User: The target is pyocin activator protein PrtN from Herbaspirillum huttiense.

Target sequence: MTSEFNSEDGHLDLDILMARELTRQYGPLLSGENLRLALGYASKEAYRMAMARKTLPVPVFDIEFRRGKFALTLDVAKWLVEQRMKAVPGTIEGEEP

Starting minibinder: MSEEDKKFVEAFADDPESYLEAFKLARAYYEKKAREGEASEEIKERIKELDKYVKLLEELIAEQKQ

The predicted pose of the binder on its target:
């Protein structure tokens, strides 16, 4: 008995796995230092500038009677998967002269 | 719904009520911005996306109450 795997179809499944893992760690919302670090901003100053310029890589929102910005953990997970897929060797996006 | 929507709903199956609450909070924010005159195409599309997720989670919760 033989079977062939020729699938490159891991992207959606990876989104799901990442979302589950981040949700286990943080719940359905990310904010504060956890959000900053999940988005890769080591510097609080850089993070605040990105927020003010509205260049954060995920949508953020306010919650009534809460301070700070919030992001859905789902959105952060999807963004992280996108960054990982760009870093995988052999992707078309990785062409160099 | 699409196969992709079904797979995304699986990510919430352990605690769909918490995610439902989170999606409703995000939607309320963008609906408020739209009422305040900031109804860009991006905000309108975001509201539609969040409405879809809310409906999917409400259906999941209803199914789990069987």
């Amino acid at each position: 008995m033989t079977s062939e795997f020729n699938s490159e179809d891991g992207h959606l499944d990876l989104d799901i796995l990442m979302a589950r893992e981040l949700t286990r760690q943080y719940g359905p919302l990310l904010s504060g230092e956890n959000l900053r670090l999940a988005l890769g901003y080591a510097s609080k100053e850089a993070y605040r500038m990105a927020m003010a310029r509205k260049t954060l890589p995920v949508p953020v929102f306010d919650i009534e009677f809460r301070r700070g910005k919030f992001a859905l953990t789902l959105d952060v997970a999807k963004w992280l998967v996108e960054q990982r897929m760009k870093a995988v060797p052999g992707t078309i996006e990785g062409e160099e002269p | 719904m699409s196969e992709e929507d079904k797979k995304f709903v699986e990510a919430f199956a352990d605690d769909p009520e918490s995610y439902l609450e989170a999606f409703k909070l995000a939607r309320a924010y963008y609906e408020k911005k739209a009422r305040e005159g900031e109804a860009s195409e991006e905000i309108k599309e975001r509201i539609k996306e969040l409405d879809k997720y809310v409906k999917l989670l409400e259906e999941l919760i209803a199914e789990q109450k069987q």

Model: All structures and binding changes here are computed predictions for each variant, not measurements.

User: How would changing the binder's Asp15 to Tyr affect engagement with the target?

Model: Predicted engagement is about the same, so the starting design remains the baseline. This loop aspartate has no steady contact. Tyrosine reaches the target's Thr23, but binder Tyr30 and Arg46 lose packing, perhaps offsetting that gain.

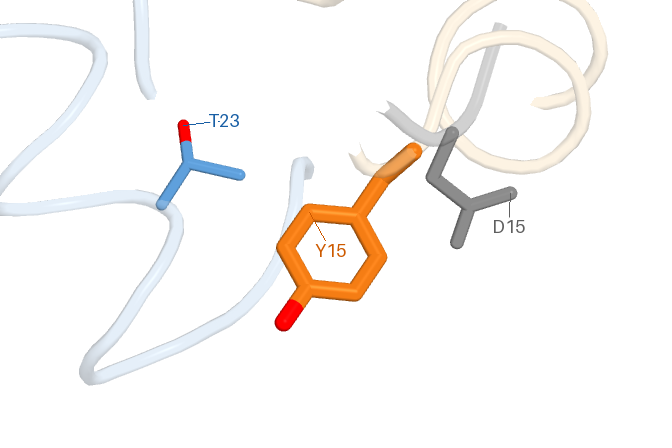
Asp15 to Tyr beside target Thr23, with the old side chain gray, the new one orange and target residues blue. Dashes in these pictures mark polar contacts in a single prediction; a bond that most other predictions lack is treated as absent in the text.

User: Is a variant with Ala11 to Phe, Leu25 to Ile and Ala26 to Gln predicted to bind more strongly?

Model: No, it is predicted to bind more weakly. In helix 1, Phe11 extends from the target's Ile16 to its Ala19 and Arg20. In helix 2, Ile25 adds target Phe61, while Gln26 keeps alanine's partners. Binder Tyr30, Arg46 and Tyr53 lose packing, so added bulk may disturb the fit, though no single change can be blamed.

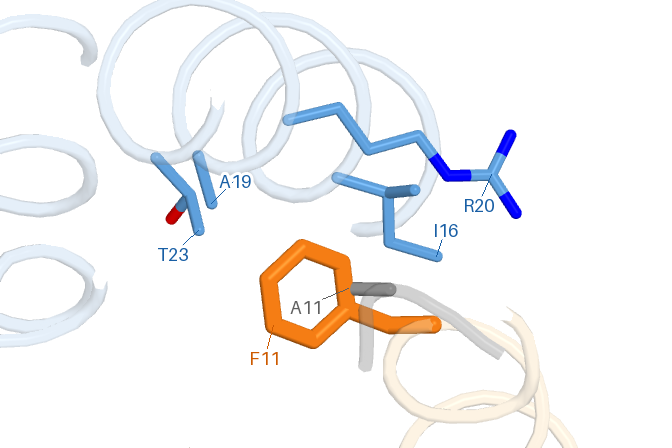
Ala11 to Phe near target Ile16, Ala19 and Arg20.

User: Is the binder worse than the baseline after Glu3 to Arg?

Model: No, modelled binding is about the same. Neither side chain steadily touches the target. Binder Glu49 and Tyr53 gain polar contacts with target Lys78, without evident benefit.

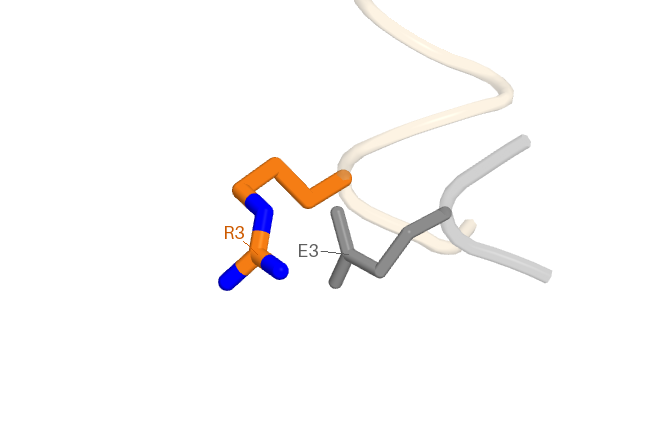
Glu3 to Arg, with no target residue close enough to draw.

User: What would Lys7 to Tyr, Ala22 to Pro and Phe23 to Asp do to engagement?

Model: They greatly weaken predicted engagement, and the binder shifts. Tyr7 and Pro22 keep their predecessors' partners, but Phe23's packing against target Leu72 and Leu74 nearly vanishes. Aspartate suits that hydrophobic patch poorly, and proline may distort helix 2; either could contribute.

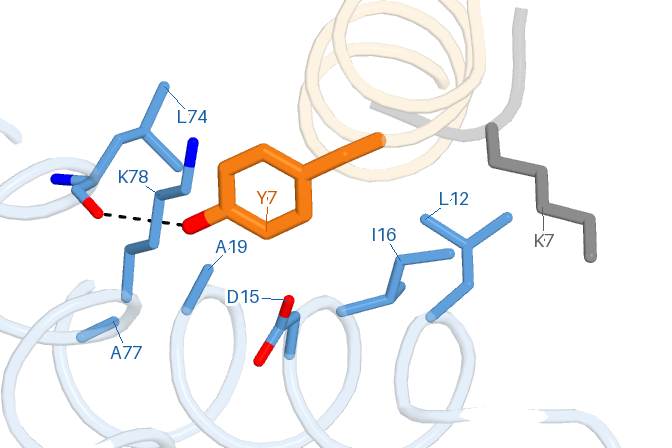
Lys7 to Tyr near target Leu12 and Ile16, with the old binder laid onto the new pose.

User: Does a variant with Glu3 to Arg, Glu4 to Arg and Tyr19 to Ala bind more strongly?

Model: Yes, it is predicted to, and it becomes the baseline. Arg3 still has no steady partner. Where Glu4 only grazed target Leu12, Arg4 rests against it and forms a salt bridge with target Asp15. In helix 2, alanine gives up Tyr19's hydrogen bond to target Thr23 and most of its packing, while binder Phe12 now reaches that threonine. Arg3 alone made little difference, which points toward the other changes.

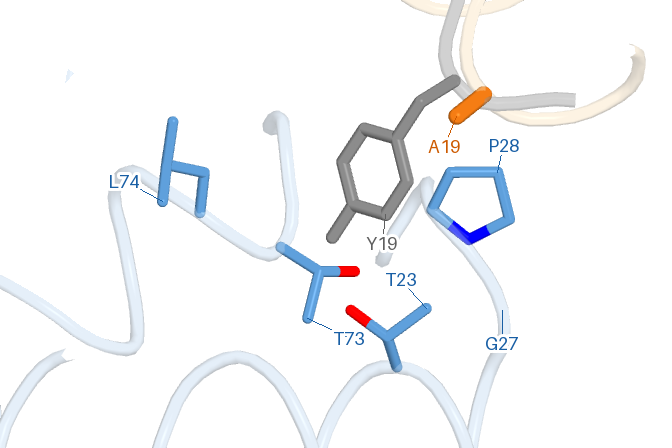
Tyr19 to Ala near target Thr23, Pro28 and Leu74.

User: Does Ala22 to Ser make it a worse binder?

Model: No, computed binding is comparable, and the baseline stays. Serine sits against target Pro28 and Leu29 as alanine does, suggesting that a small polar group fits here too.

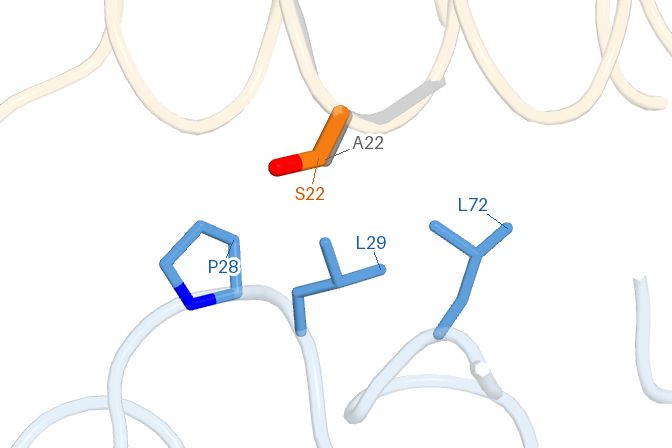
Ala22 to Ser beside target Pro28 and Leu29.

User: How would changing the binder's Ala19 back to Tyr affect engagement?

Model: It weakens predicted engagement. Alanine only brushes target Pro28, whereas tyrosine lies against Thr23, Pro28 and Leu74, hydrogen bonding to Thr23 and the Leu74 backbone. However, binder Lys7 and Phe8 lose contacts, so the ring may keep helix 1 from settling. This isolates alanine as a contributor to the earlier gain, despite its sparser contacts.

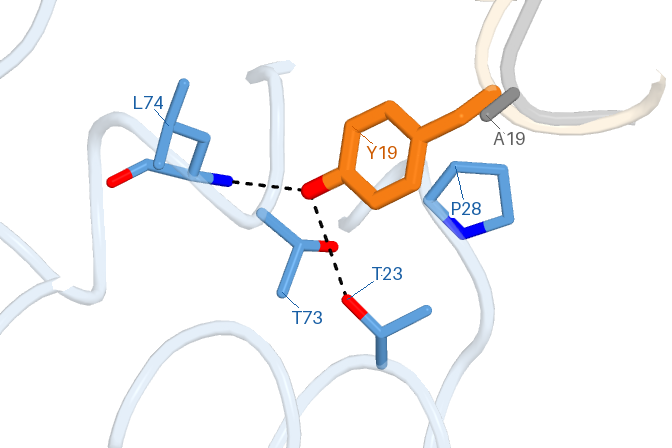
Binder Ala19 to Tyr near target Thr23, Pro28 and Leu74.

User: Is stronger binding expected with Ala22 to Tyr, Tyr30 to Arg and Tyr53 to Phe?

Model: No, predicted binding is far weaker, with no reliable placement on the target. Tyr22 might crowd target Pro28 and Leu29. The other changes remove hydroxyls that hydrogen bond to the target's Val60 backbone and Lys78. These possible causes cannot be separated.

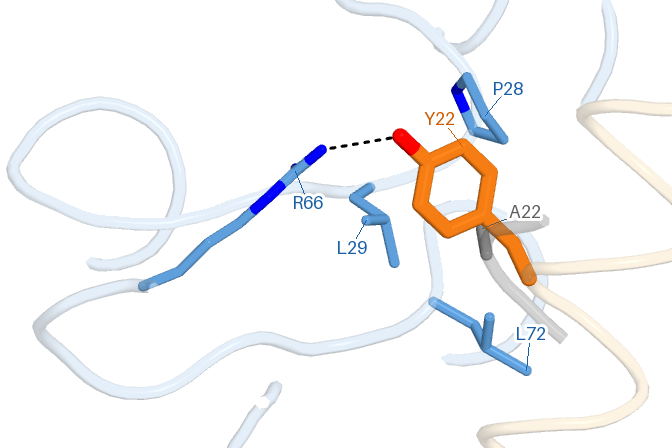
Ala22 to Tyr near target Pro28, Leu29 and Leu72.

User: Is the binder worse off after Ala26 to Leu?

Model: Yes, predicted binding is far worse. Alanine nestles against target Phe61 and Leu72. Leucine keeps only Leu72, and binder Tyr30 loses its hydrogen bond. The space seems too tight for a larger side chain, consistent with the weaker variant containing Gln26.

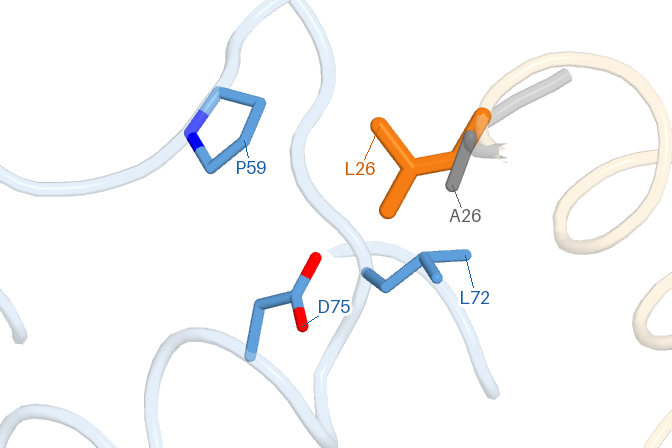
Ala26 to Leu near target Leu72, with the old binder laid onto the new pose.

User: How would Ala11 to Tyr alter engagement?

Model: Modelled engagement weakens. Tyrosine keeps alanine's contacts with the target's Ala19 and Arg20 and adds a hydrogen bond to its Thr23. But binder Phe12 loses that threonine and Phe8 also loses packing, so the ring may displace its neighbors.

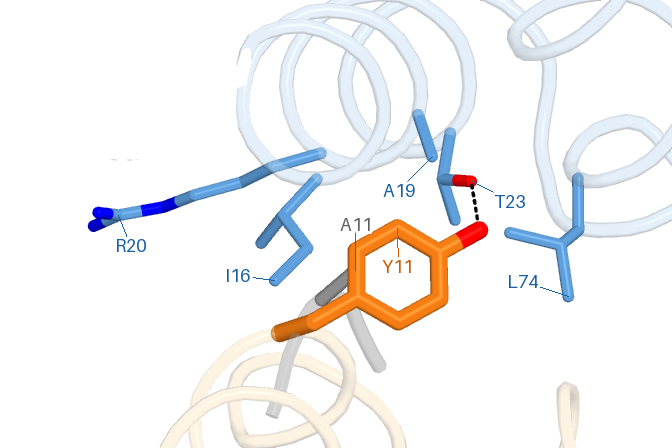
Ala11 to Tyr near target Ala19, Arg20 and Thr23.

User: Is the Ala22 to Gly variant predicted to bind more strongly?

Model: No, weaker binding is predicted. Without alanine's methyl group, contact with target Pro28 and Leu29 becomes marginal, and glycine may also loosen the helix. Since serine is tolerated, this position seems to need at least a small side chain.

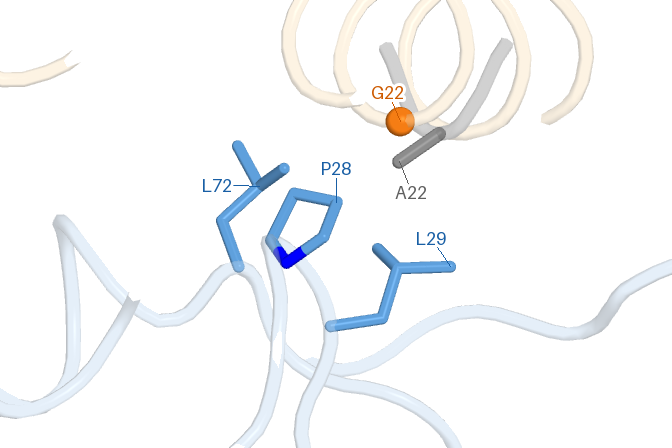
Ala22 to Gly beside target Pro28 and Leu29.

User: Do Ala11 to Lys, Tyr29 to Lys and Tyr53 to Phe make it worse than the baseline?

Model: Yes, it is predicted to bind far worse, and its position on the target is uncertain. Lys11 could be repelled by target Arg20, Lys29 removes the ring against target Phe61, and Phe53 cannot hydrogen bond to target Lys78. Any of these might matter.

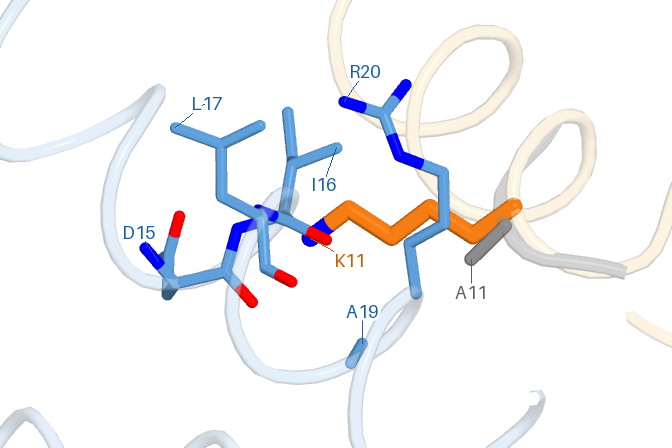
Ala11 to Lys near target Ala19 and Arg20, with the variant laid onto the baseline's pose.

User: How would Leu25 to Glu, Arg46 to Asn and Glu49 to Leu affect engagement?

Model: Predicted engagement drops sharply, and the binder docks differently. Position 25 leaves target Ile63, and helix 3 loses the salt bridges from Arg46 to target Asp75 and Glu49 to target Lys78. Asn46 instead meets target Arg66, and Leu49 meets Ile63. The original hydrophobic and charge matches probably help set the orientation together.

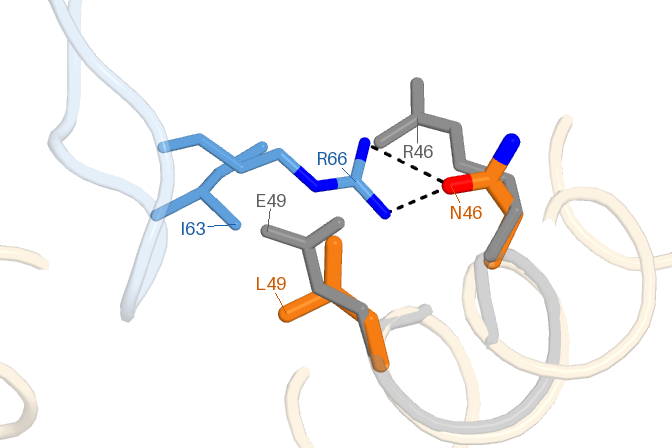
Arg46 to Asn and Glu49 to Leu near target Ile63 and Arg66, with the old binder laid onto the new pose.

User: Would a variant with Ala11 to Gln, Tyr29 to Phe and Arg46 to Ala bind more strongly?

Model: No, it is expected to bind far more weakly, with no dependable docked arrangement. Gln11 adds bulk by target Arg20, Phe29 drops a hydroxyl near target Asp62, and Ala46 cannot pair with target Asp75. Their individual effects are unresolved.

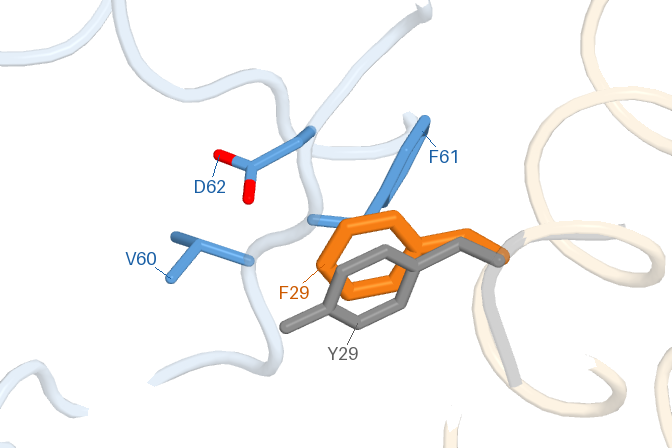
Tyr29 to Phe near target Phe61 and Asp62, with the variant laid onto the baseline's pose.

User: Is the binder worse after Lys7 to Leu?

Model: No, it is predicted to bind better and becomes the baseline. Lysine lies against target Ile16, while leucine rests on Asp13. Binder Arg4 takes over Ile16 and Arg3 gains a salt bridge to Asp13, although Phe8 and Ala11 lose some packing. Leucine is no natural partner for aspartate, so the benefit may come from repositioning those arginines.

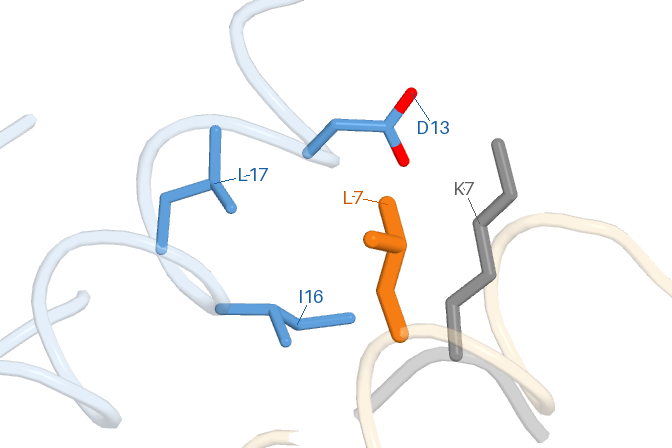
Lys7 to Leu near target Asp13, Ile16 and Leu17.

User: What happens to engagement with Arg4 to Lys, Arg46 to Lys and Leu50 to Gln?

Model: It is much weaker in the prediction. The lysines keep packing on target Leu12 and Pro59, respectively, but lose the salt bridges to target Asp15 and Asp75. Position 50 only skims target Leu72 either way. Arginine's reach and broad charged tip may matter, though Gln50 could also unsettle the binder.

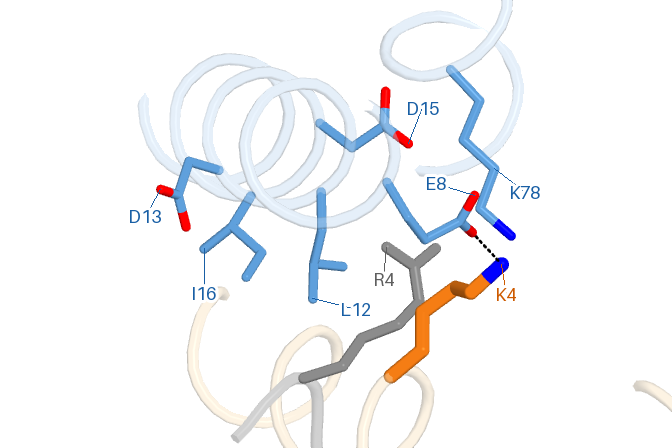
Arg4 to Lys near target Leu12, Asp15 and Ile16.

User: Is the Tyr29 to Arg variant predicted to bind more strongly?

Model: No, predicted binding is far weaker. Tyrosine covers target Phe61 and Asp62. Arginine keeps only Phe61 and forms no salt bridge with the aspartate, suggesting that tyrosine's flat shape matters more here than an opposite charge.

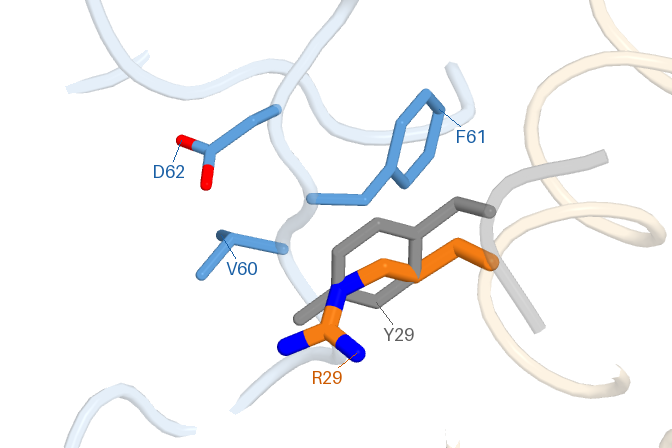
Tyr29 to Arg beside target Phe61 and Asp62.

User: Which design is best overall?

Model: The one carrying Glu3 to Arg, Glu4 to Arg, Lys7 to Leu and Tyr19 to Ala. It has a confidently modelled interface and is predicted to bind far better than the start.

Final sequence: MSRRDKLFVEAFADDPESALEAFKLARAYYEKKAREGEASEEIKERIKELDKYVKLLEELIAEQKQ

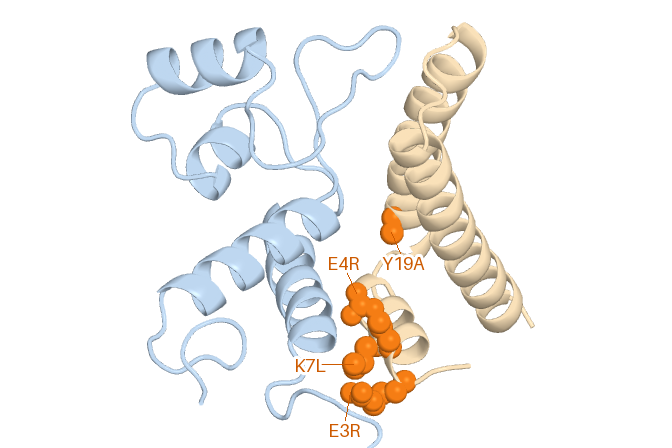
The final complex, with the target pale blue, the binder pale orange and side chains that differ from the start as orange spheres.

User: What does this target want from a binder?

Model: In helix 1, the predictions favor Leu7 and a small residue at 11, with Arg3 and Arg4 facing target Asp13 and Asp15, though Arg3 alone adds little.

In helix 2, they favor alanine over tyrosine at 19, alanine or serine at 22, alanine at 26 and tyrosine at 29. Binder Phe23 and Leu25 cover the target's hydrophobic Leu72, Leu74 and Ile63. In helix 3, Arg46 pairs with target Asp75, while Glu49 and Tyr53 meet target Lys78. Support for these five binder positions comes only from contacts and combined changes.

The predictions argue against bulk at 11, 19 and 26, glycine at 22 and arginine at 29, and more tentatively against acids on the hydrophobic face or lost salt bridges. An extra local contact can cost more than it gains when neighboring residues lose theirs.